# Side chains at the interface of a minibinder and antitoxin HicB

The target is the antitoxin HicB from Actinomycetes.

Target sequence: MNYHVTVTREKPFWVAEVEGLPGGATETRALADIDGEVRDLISGLADVDEEEISLTWDYSHAFPEGVATALTEMLQAREALVQTRSAYERLQHDAVVGIREQGISVRDAAVLVQLSHQRVAQIAS

Starting minibinder sequence: SNPYDKYSRYILYFRDKDGIEYEMRVLVKKEDGKLFASAQLINKKNKASPVIEVNSLEEVVEGLKKALKEKYNIEAKDIKLEEV

Here is the predicted structure of the unmutated complex.
């Protein structure tokens, strides 16, 4: 079950409110602890195992709008970078394998894919 | 407590019939003239009270006591509510 959680700041506490559970709220001093406390809260209120809970976090109300936007944009850019790296690694693997299957030597394949021949041998092994 | 905070914070201390001591974190917000309270055991899992809608802090304590009895079969004794 997925729950939407809104986080606000009431110094020194991070306060989490669970959508669909009116008044269902918890808090922690360290933000790193908030996930565990929210799962404990939901499991107690909804009688579900914590491992079966999926959470969507909204931190936009814990900061001024400009700060919240900057955080959101940075995280989106980070995810895009991760996805692009994964796609490149898959494409690189498929290109090396496909070229080697044409009977092209490791050294010639390295020129085509712009890697060392040692790296081509490693990818194709 | 900070007057700009949405929540007022309390610790509810109590004992069960066997003398075991409990501490619950209680968060109370006021919305539309009503108090909404929820509680969660400190250092114990899976013991959250239902949300309690009441008109006063005294009624919060009585509602939490009732919820503990109904949901967990705990008769809360020596009850003390302390603002944090």
């Amino acid at each position: 079950m997925n729950y939407h959680v809104t986080v606000t700041r009431e110094k020194p506490f991070w306060v989490a409110e669970v959508e669909g559970l009116p008044g269902g709220a918890t808090e922690t001093r360290a933000l790193a602890d908030i996930d565990g406390e929210v799962r404990d809260l939901i499991s107690g209120l909804a009688d579900v195992d914590e491992e079966e809970i999926s959470l969507t976090w909204d931190y936009s109300h814990a900061f001024p709008e400009g700060v919240a936007t900057a955080l959101t944009e940075m995280l989106q850019a980070r995810e895009a970078l991760v996805q692009t790296r994964s796609a490149y690694e898959r494409l690189q693997h498929d290109a090396v394998v496909g070229i080697r299957e044409q009977g092209i030597s490791v050294r010639d394949a390295a020129v085509l894919v712009q890697l060392s021949h040692q790296r081509v041998a490693q990818i194709a092994s | 407590s900070n007057p700009y905070d949405k929540y007022s914070r309390y610790i509810l201390y109590f004992r069960d019939k066997d003398g075991i001591e409990y501490e619950m974190r209680v968060l109370v917000k006021k919305e539309d003239g009503k108090l909404f309270a929820s509680a969660q055991l400190i250092n114990k899992k899976n013991k959250a009270s239902p949300v309690i809608e009441v008109n006063s802090l005294e009624e919060v304590v009585e509602g939490l006591k009732k919820a503990l009895k109904e949901k967990y079969n705990i008769e809360a004794k020596d009850i003390k509510l302390e603002e944090v």

Every structure and binding outcome here is a computed prediction, and none has been measured.

## The binder loop and strand facing target Glu10

What happens when Y7K puts a lysine in place of the binder's loop residue Tyr7?

Result: The change is expected to hurt, so the starting design remains the incumbent, the best so far. Tyr7 lies against target Glu10, Val15, Glu17 and Ala25 and hydrogen-bonds to Glu17. Lysine forms salt bridges with both glutamates but packs only against Val15, and binder Lys6 loses its bridge to Glu17. The added charge apparently cannot make up for the ring.

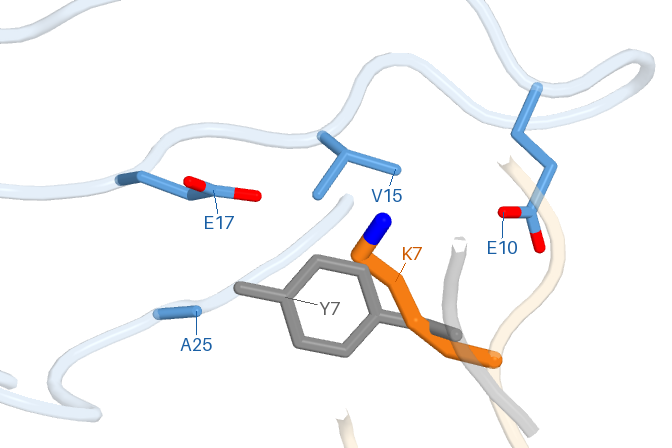
Y7K beside target Glu10, Val15, Glu17 and Ala25, with the old side chain gray, the new one orange and target residues blue. The close-ups each come from a single predicted structure, whose polar contacts are dashed; a bond that most other predictions lack is treated as absent in the text.

How does the same binder loop respond to a proline, in K6P?

Result: This variant is predicted to be strongly deleterious. Lys6 makes a backbone hydrogen bond to target Glu10 and a salt bridge with Glu17, whereas proline only grazes Glu10. Binder Tyr7 and Arg9 also lose bonds to Glu10. Proline restricts the backbone and has no amide hydrogen, so it probably disturbs the whole loop.

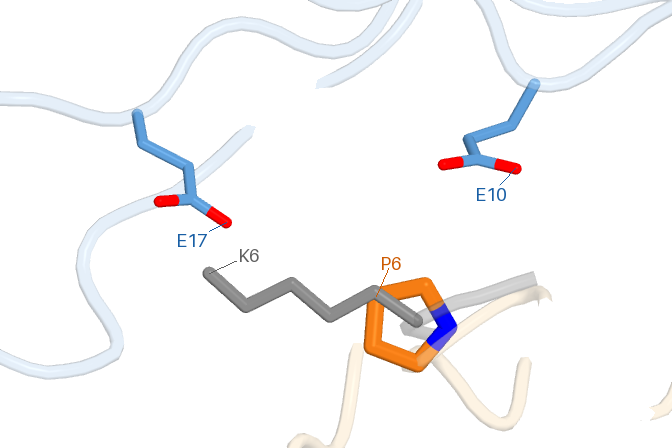
K6P with target Glu10 and Glu17.

What if R9E reverses a charge on the binder's first strand?

Result: The reversal is expected to hurt badly. Arg9 rests against target Glu10, Phe13 and Glu27 and forms salt bridges with both glutamates. The variant cannot be placed reliably on the target, plausibly because an acid cannot pair with those acidic neighbours and may repel them.

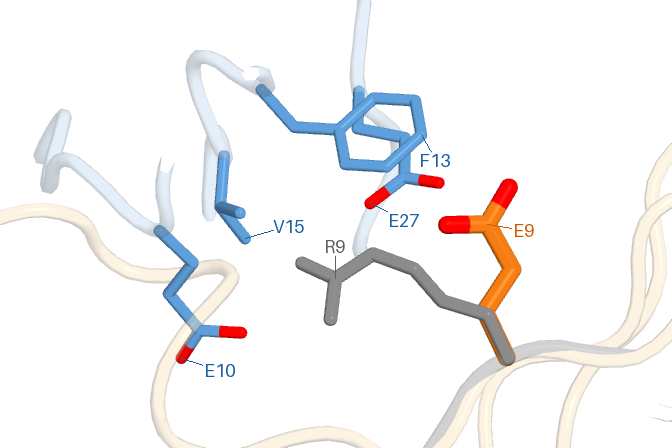
R9E laid onto the earlier design's pose, with target Glu10, Phe13, Val15 and Glu27.

How does a small hydrophobic residue fare there, in R9V?

Result: Valine is also predicted to be highly deleterious, and no dependable binding pose emerges. It brings no negative charge, which suggests that losing arginine's reach and its attraction to target Glu10 and Glu27 is damaging enough.

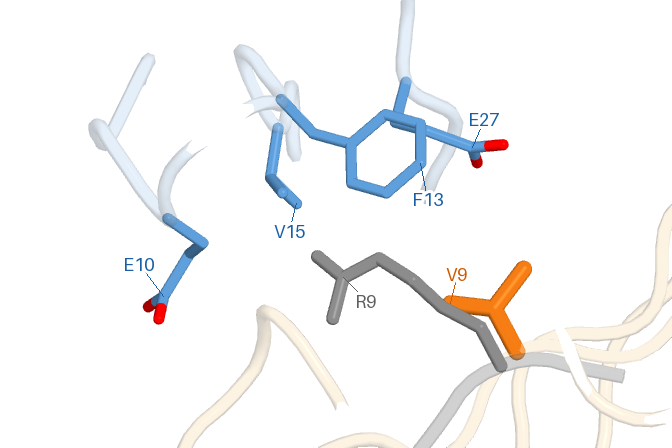
R9V near target Glu10, Phe13, Val15 and Glu27.

And what of R9N, which gives the binder a polar amide?

Result: The change is expected to hurt severely, again leaving the binder's placement uncertain. Asparagine can donate hydrogen bonds, but it is uncharged and probably too short to span target Glu10 and Glu27 as arginine does.

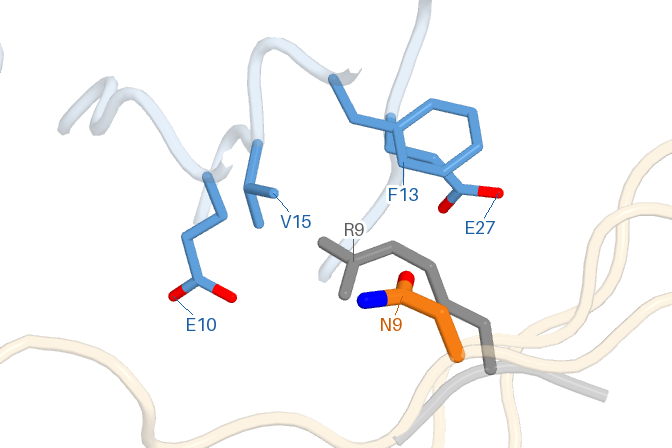
R9N with target Glu10, Phe13, Val15 and Glu27.

## The binder's helix and third strand

What does Y72L do in the binder's helix?

Result: It is predicted to be beneficial, and this variant becomes the incumbent. Tyr72 only brushes target Gly44, and leucine has no lasting contact with the target. Elsewhere, binder Ser38 gains a hydrogen bond to the backbone of target Ala25, binder Gln40 gains one to target Glu37, and binder Lys47 pairs with target Asp49. Binder Val51 leaves target Pro22. The benefit seems indirect, perhaps arising from how the helix settles against the binder's strands.

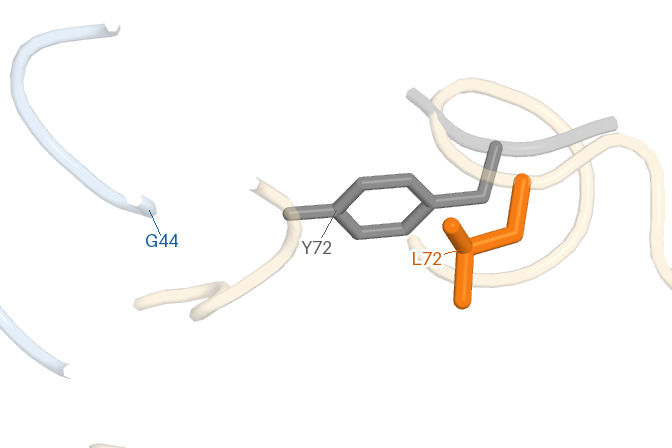
Y72L with target Gly44.

With Leu72 carried forward, what comes of S38R on the binder's third strand?

Result: Arginine here is expected to hurt greatly. Serine's hydrogen bond to the backbone of target Ala25 gives way to packing against target Leu41. Binder Gln40 loses its own contact with Leu41 and its bond to the backbone of target Glu37. A long side chain seems to crowd a spot suited to a small one.

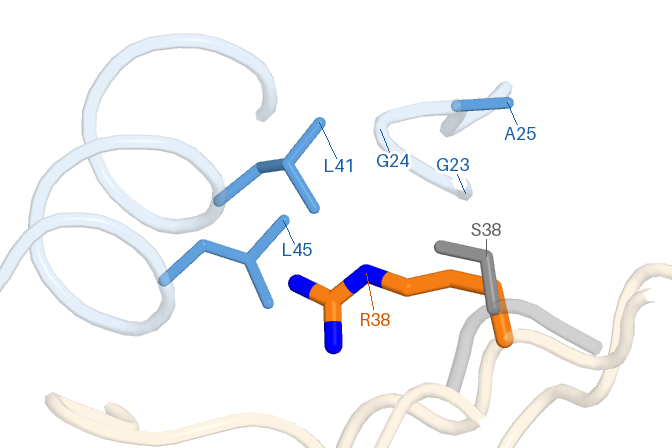
S38R among target Gly23, Gly24, Ala25, Leu41 and Leu45.

## Around target Glu10 and Glu27

How does a large aromatic ring behave on the binder's first strand, in R9W?

Result: The variant is predicted to be far worse than the incumbent, a strongly deleterious change. Tryptophan still lies against target Phe13 and Glu27, but arginine's salt bridges vanish, as do the backbone hydrogen bonds from binder Lys6 and Tyr7 to target Glu10. Packing alone appears insufficient at this position.

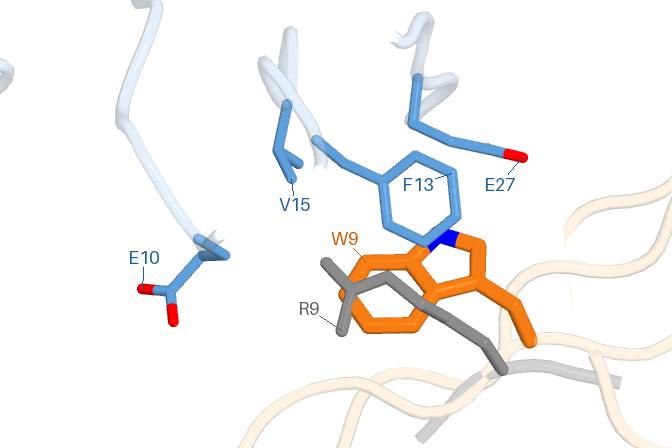
R9W beside target Glu10, Phe13, Val15 and Glu27.

What about R9M, which keeps the binder's side chain long and flexible?

Result: Methionine is expected to hurt badly, and the complex has no trustworthy predicted arrangement. It offers much of arginine's length without the charge. Taken together, the replacements suggest that salt bridges to target Glu10 and Glu27 help anchor the binder.

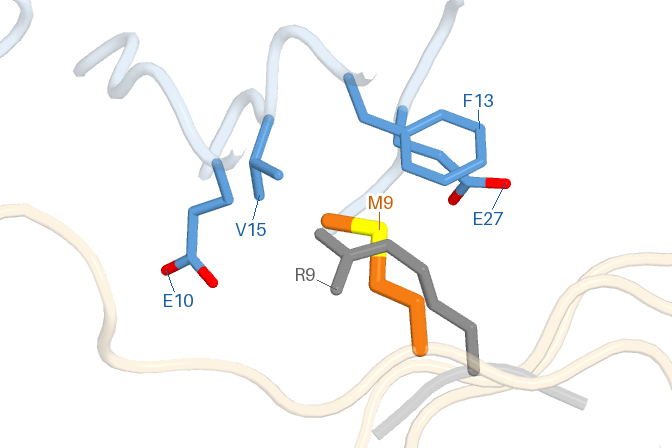
R9M near target Glu10, Phe13, Val15 and Glu27.

What follows when D5S removes a negative charge from the binder's early loop?

Result: The change is predicted to be deleterious. Asp5 packs against target Glu10 despite their like charges, while serine hardly reaches it. Farther away, binder Ser49 loses contact with target Leu41 and Gly44, although binder Val51 regains target Pro22. Aspartate's fit in the loop may matter more than relief from repulsion.

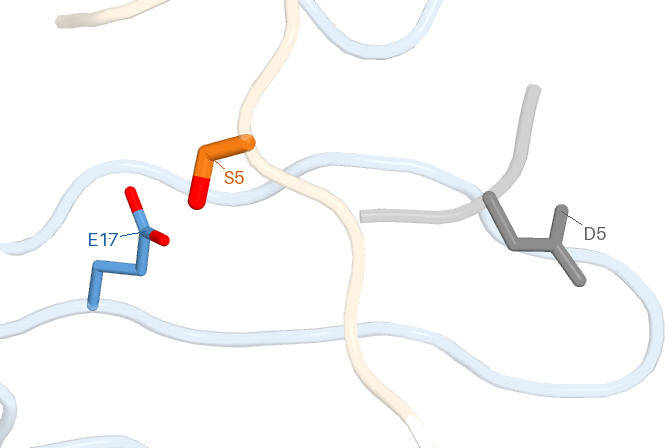
D5S with target Glu17, the old binder laid onto the new pose.

On the binder's second strand, what is the effect of L27Y?

Result: Tyrosine is expected to hurt severely. Leu27 sits across target Ala25, Thr26 and Glu27, and the variant has no convincing pose. A longer, rigid side chain may not fit against this target strand, though there are no reliable contacts to confirm it.

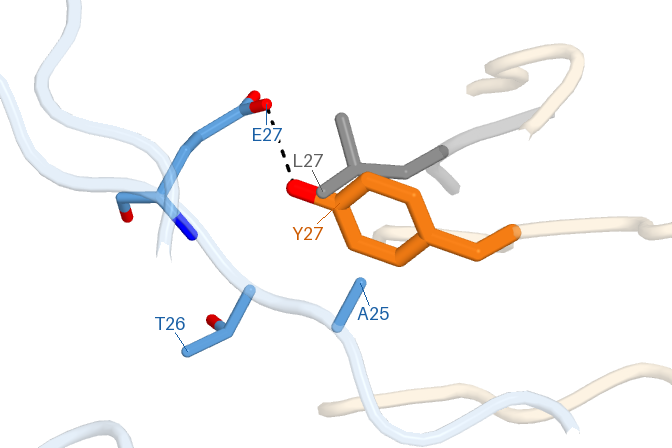
L27Y with target Ala25, Thr26 and Glu27.

What if L27G removes that binder side chain altogether?

Result: This too is predicted to be highly deleterious. Glycine makes no persistent contact with the target. Binder Tyr7 picks up hydrogen bonds to target Glu27 and the Ala25 backbone, while binder Asp5 and Lys6 lose contacts with target Glu10. The interface seems to rearrange around the gap, so leucine's intermediate size probably matters.

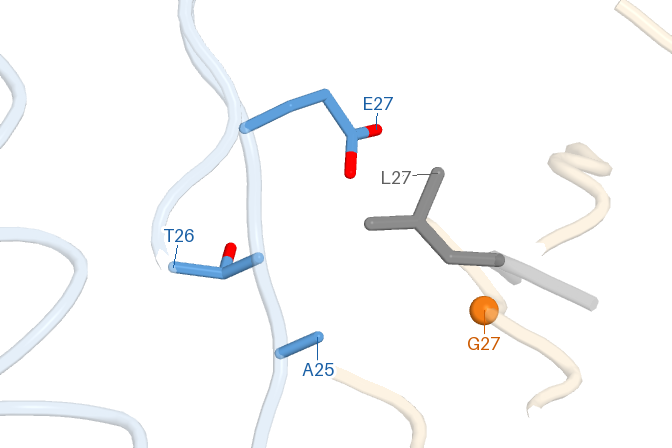
L27G beside target Ala25, Thr26 and Glu27.

How does the binder loop take D5E, which lengthens the side chain and keeps its charge?

Result: The longer acid is expected to hurt. Glutamate still touches target Glu10 and no longer has aspartate's close approach of like charges. Elsewhere, binder Arg25 gains packing against target Glu27, and binder Lys47 loses its bridge to target Asp49. These contacts do not clearly explain the outcome.

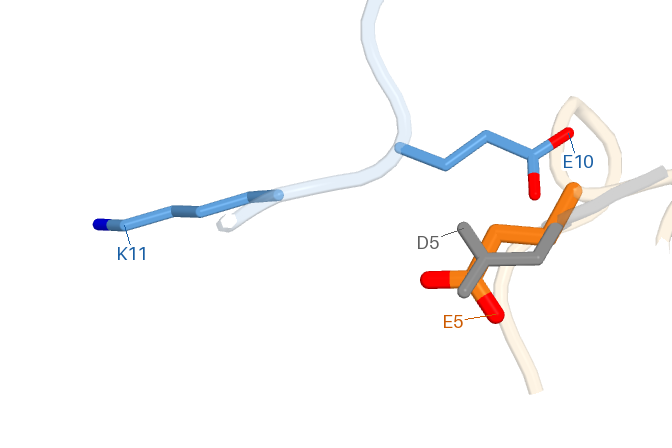
D5E with target Glu10 and Lys11.

## The binder's loops and neighbouring strands

What does K47M do in the loop after the binder's third strand?

Result: It is predicted to be neutral, and the incumbent stays. Lys47 forms a salt bridge with target Asp49 and a hydrogen bond to the backbone of target Val48, whereas methionine only skims target Asp40. Nearby, binder Ala48 and Pro50 gain packing as Ser49 and Val51 lose some. Either the lysine's bonds contribute little or the shifted contacts compensate.

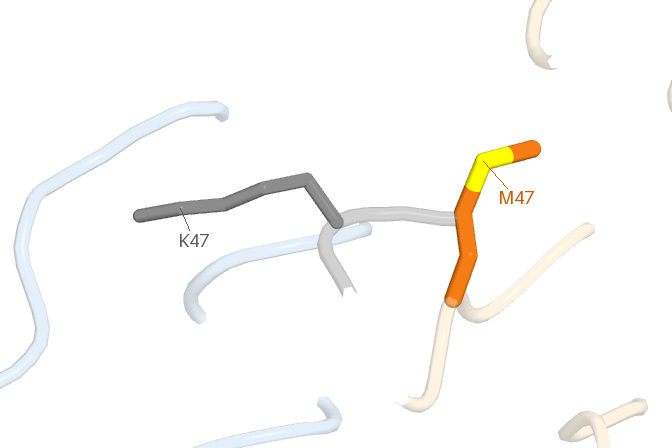
K47M with the old binder laid onto the new pose and no target residue close enough to draw.

How does a different ring fare in the binder's early loop, with Y7H?

Result: Histidine is expected to make little difference, so Tyr7 is retained. The smaller ring keeps the backbone hydrogen bond to target Glu10 and still lies against Glu10 and Glu17. Its side-chain hydrogen bond goes to Glu10 in place of Glu17, and packing against target Val15 and Ala25 is lost. A flat, polar ring may be the main requirement here.

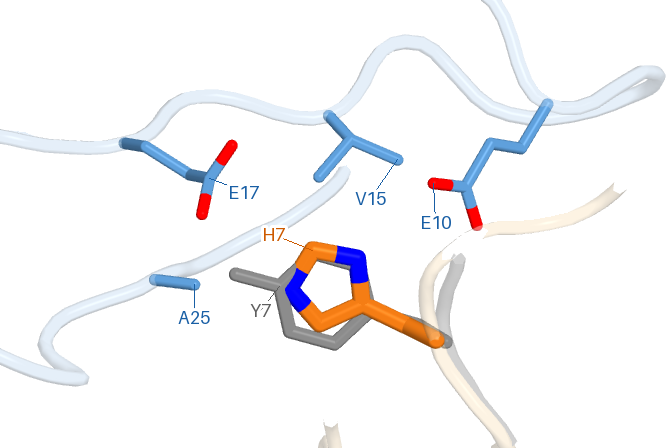
Y7H among target Glu10, Val15, Glu17 and Ala25.

What happens when K29A shortens a lysine on the binder's second strand?

Result: The change is predicted to be neutral and is not carried forward. Lys29 pairs with target Glu17, while alanine has no stable contact with the target. That bridge appears dispensable, perhaps because binder Lys6 and Tyr7 already engage the same glutamate.

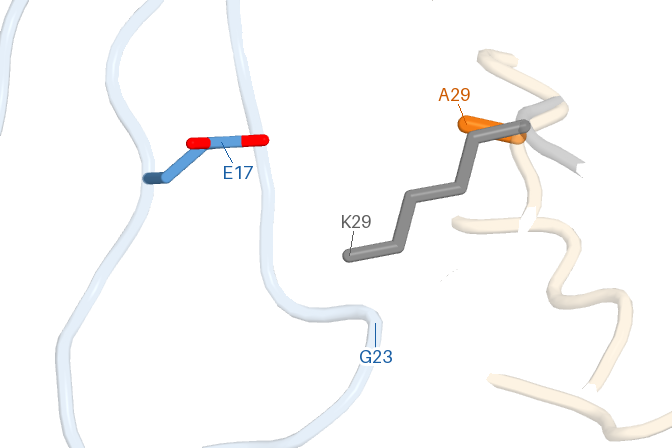
K29A with target Glu17 and Gly23.

What does an acid do on the binder's third strand, in S38E?

Result: Glutamate is expected to hurt greatly. It rests against target Gly23 but lacks serine's hydrogen bond to the Ala25 backbone. Binder Lys29 and Lys47 also lose their bridges to target Glu17 and Asp49, respectively. Since long residues of either charge fare poorly, size is the likelier problem.

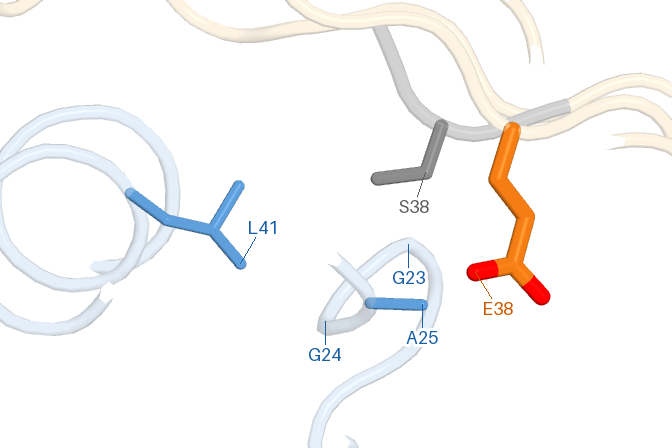
S38E near target Gly23, Gly24, Ala25 and Leu41.

How does the binder's fourth strand respond to P50V?

Result: Valine is expected to help, and it joins Leu72 in a new incumbent. Pro50 has no sustained contact with the target, and valine only lightly meets target Leu45. Binder Arg25 gains a hydrogen bond to target Thr26, and binder Ser38 settles against target Gly24, while the bridges from binder Lys45 to target Glu50 and from binder Lys47 to target Asp49 disappear. Valine generally suits a strand better than proline does, so the gain may come through the binder's own structure.

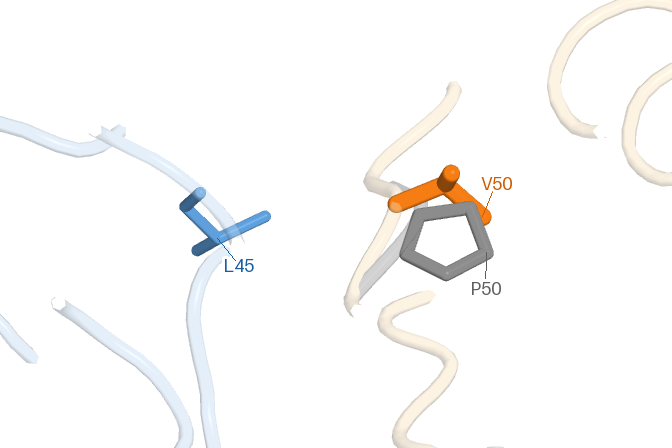
P50V with target Leu45.

On this incumbent, what is the effect of Y7R in the binder's early loop?

Result: Arginine is predicted to be strongly deleterious. It forms salt bridges with target Glu10 and Glu17 and still touches Val15, but tyrosine's backbone hydrogen bond to Glu10 is gone. Binder Lys6 also loses its bonds to both glutamates. As with lysine at this position, a long, positive side chain seems to compete with its neighbour and unsettle the loop.

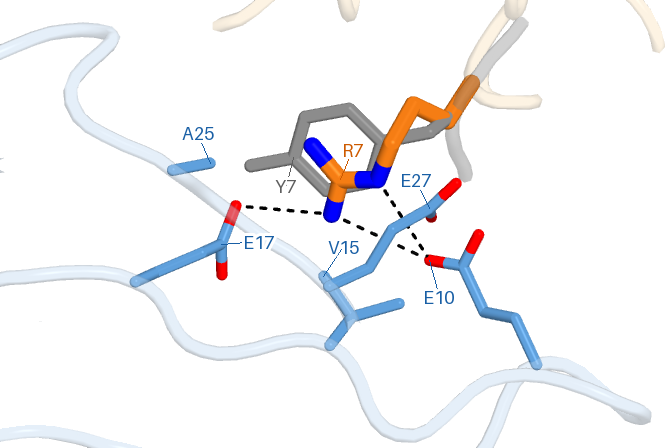
Y7R among target Glu10, Val15, Glu17, Ala25 and Glu27.

## The whole interface

The best design overall carries Y72L and P50V. It is predicted to be far better than the start, and its interface is modelled with confidence.

Final sequence: SNPYDKYSRYILYFRDKDGIEYEMRVLVKKEDGKLFASAQLINKKNKASVVIEVNSLEEVVEGLKKALKEKLNIEAKDIKLEEV

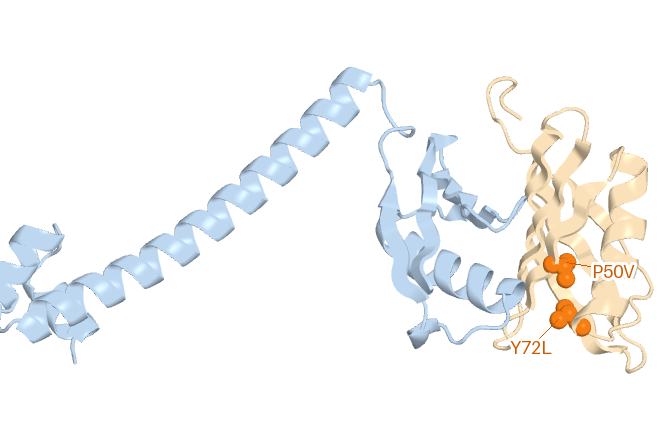
The final complex, with the target pale blue, the binder pale orange and the side chains that differ from the start as orange spheres.

So what does HicB want from a binder? The predictions favor an arginine at binder position 9, bridging target Glu10 and Glu27 while resting against Phe13. In the preceding binder loop they favor Asp5, Lys6 and a polar ring at position 7, either tyrosine or histidine, with the backbone hydrogen bonds to target Glu10 intact.

Along target Gly23 to Glu27, the predictions favor a close fit: a medium-sized hydrophobic leucine at binder position 27 and a small serine at position 38 that can bond to the target backbone. Binder Arg25 and Gln40 add modelled polar contacts around target Thr26 and Glu37, though no variant tests them. Valine at binder position 50 and leucine at 72 are preferred despite little direct contact, while Lys29 and Lys47 each appear replaceable.

The predictions argue against replacing binder Arg9 or Asp5, putting proline at position 6, making position 27 much larger or smaller, and placing long, charged side chains at position 38. They also disfavor lysine or arginine at position 7: even on this acidic surface, a new salt bridge can come at the expense of packing and bonds already in place.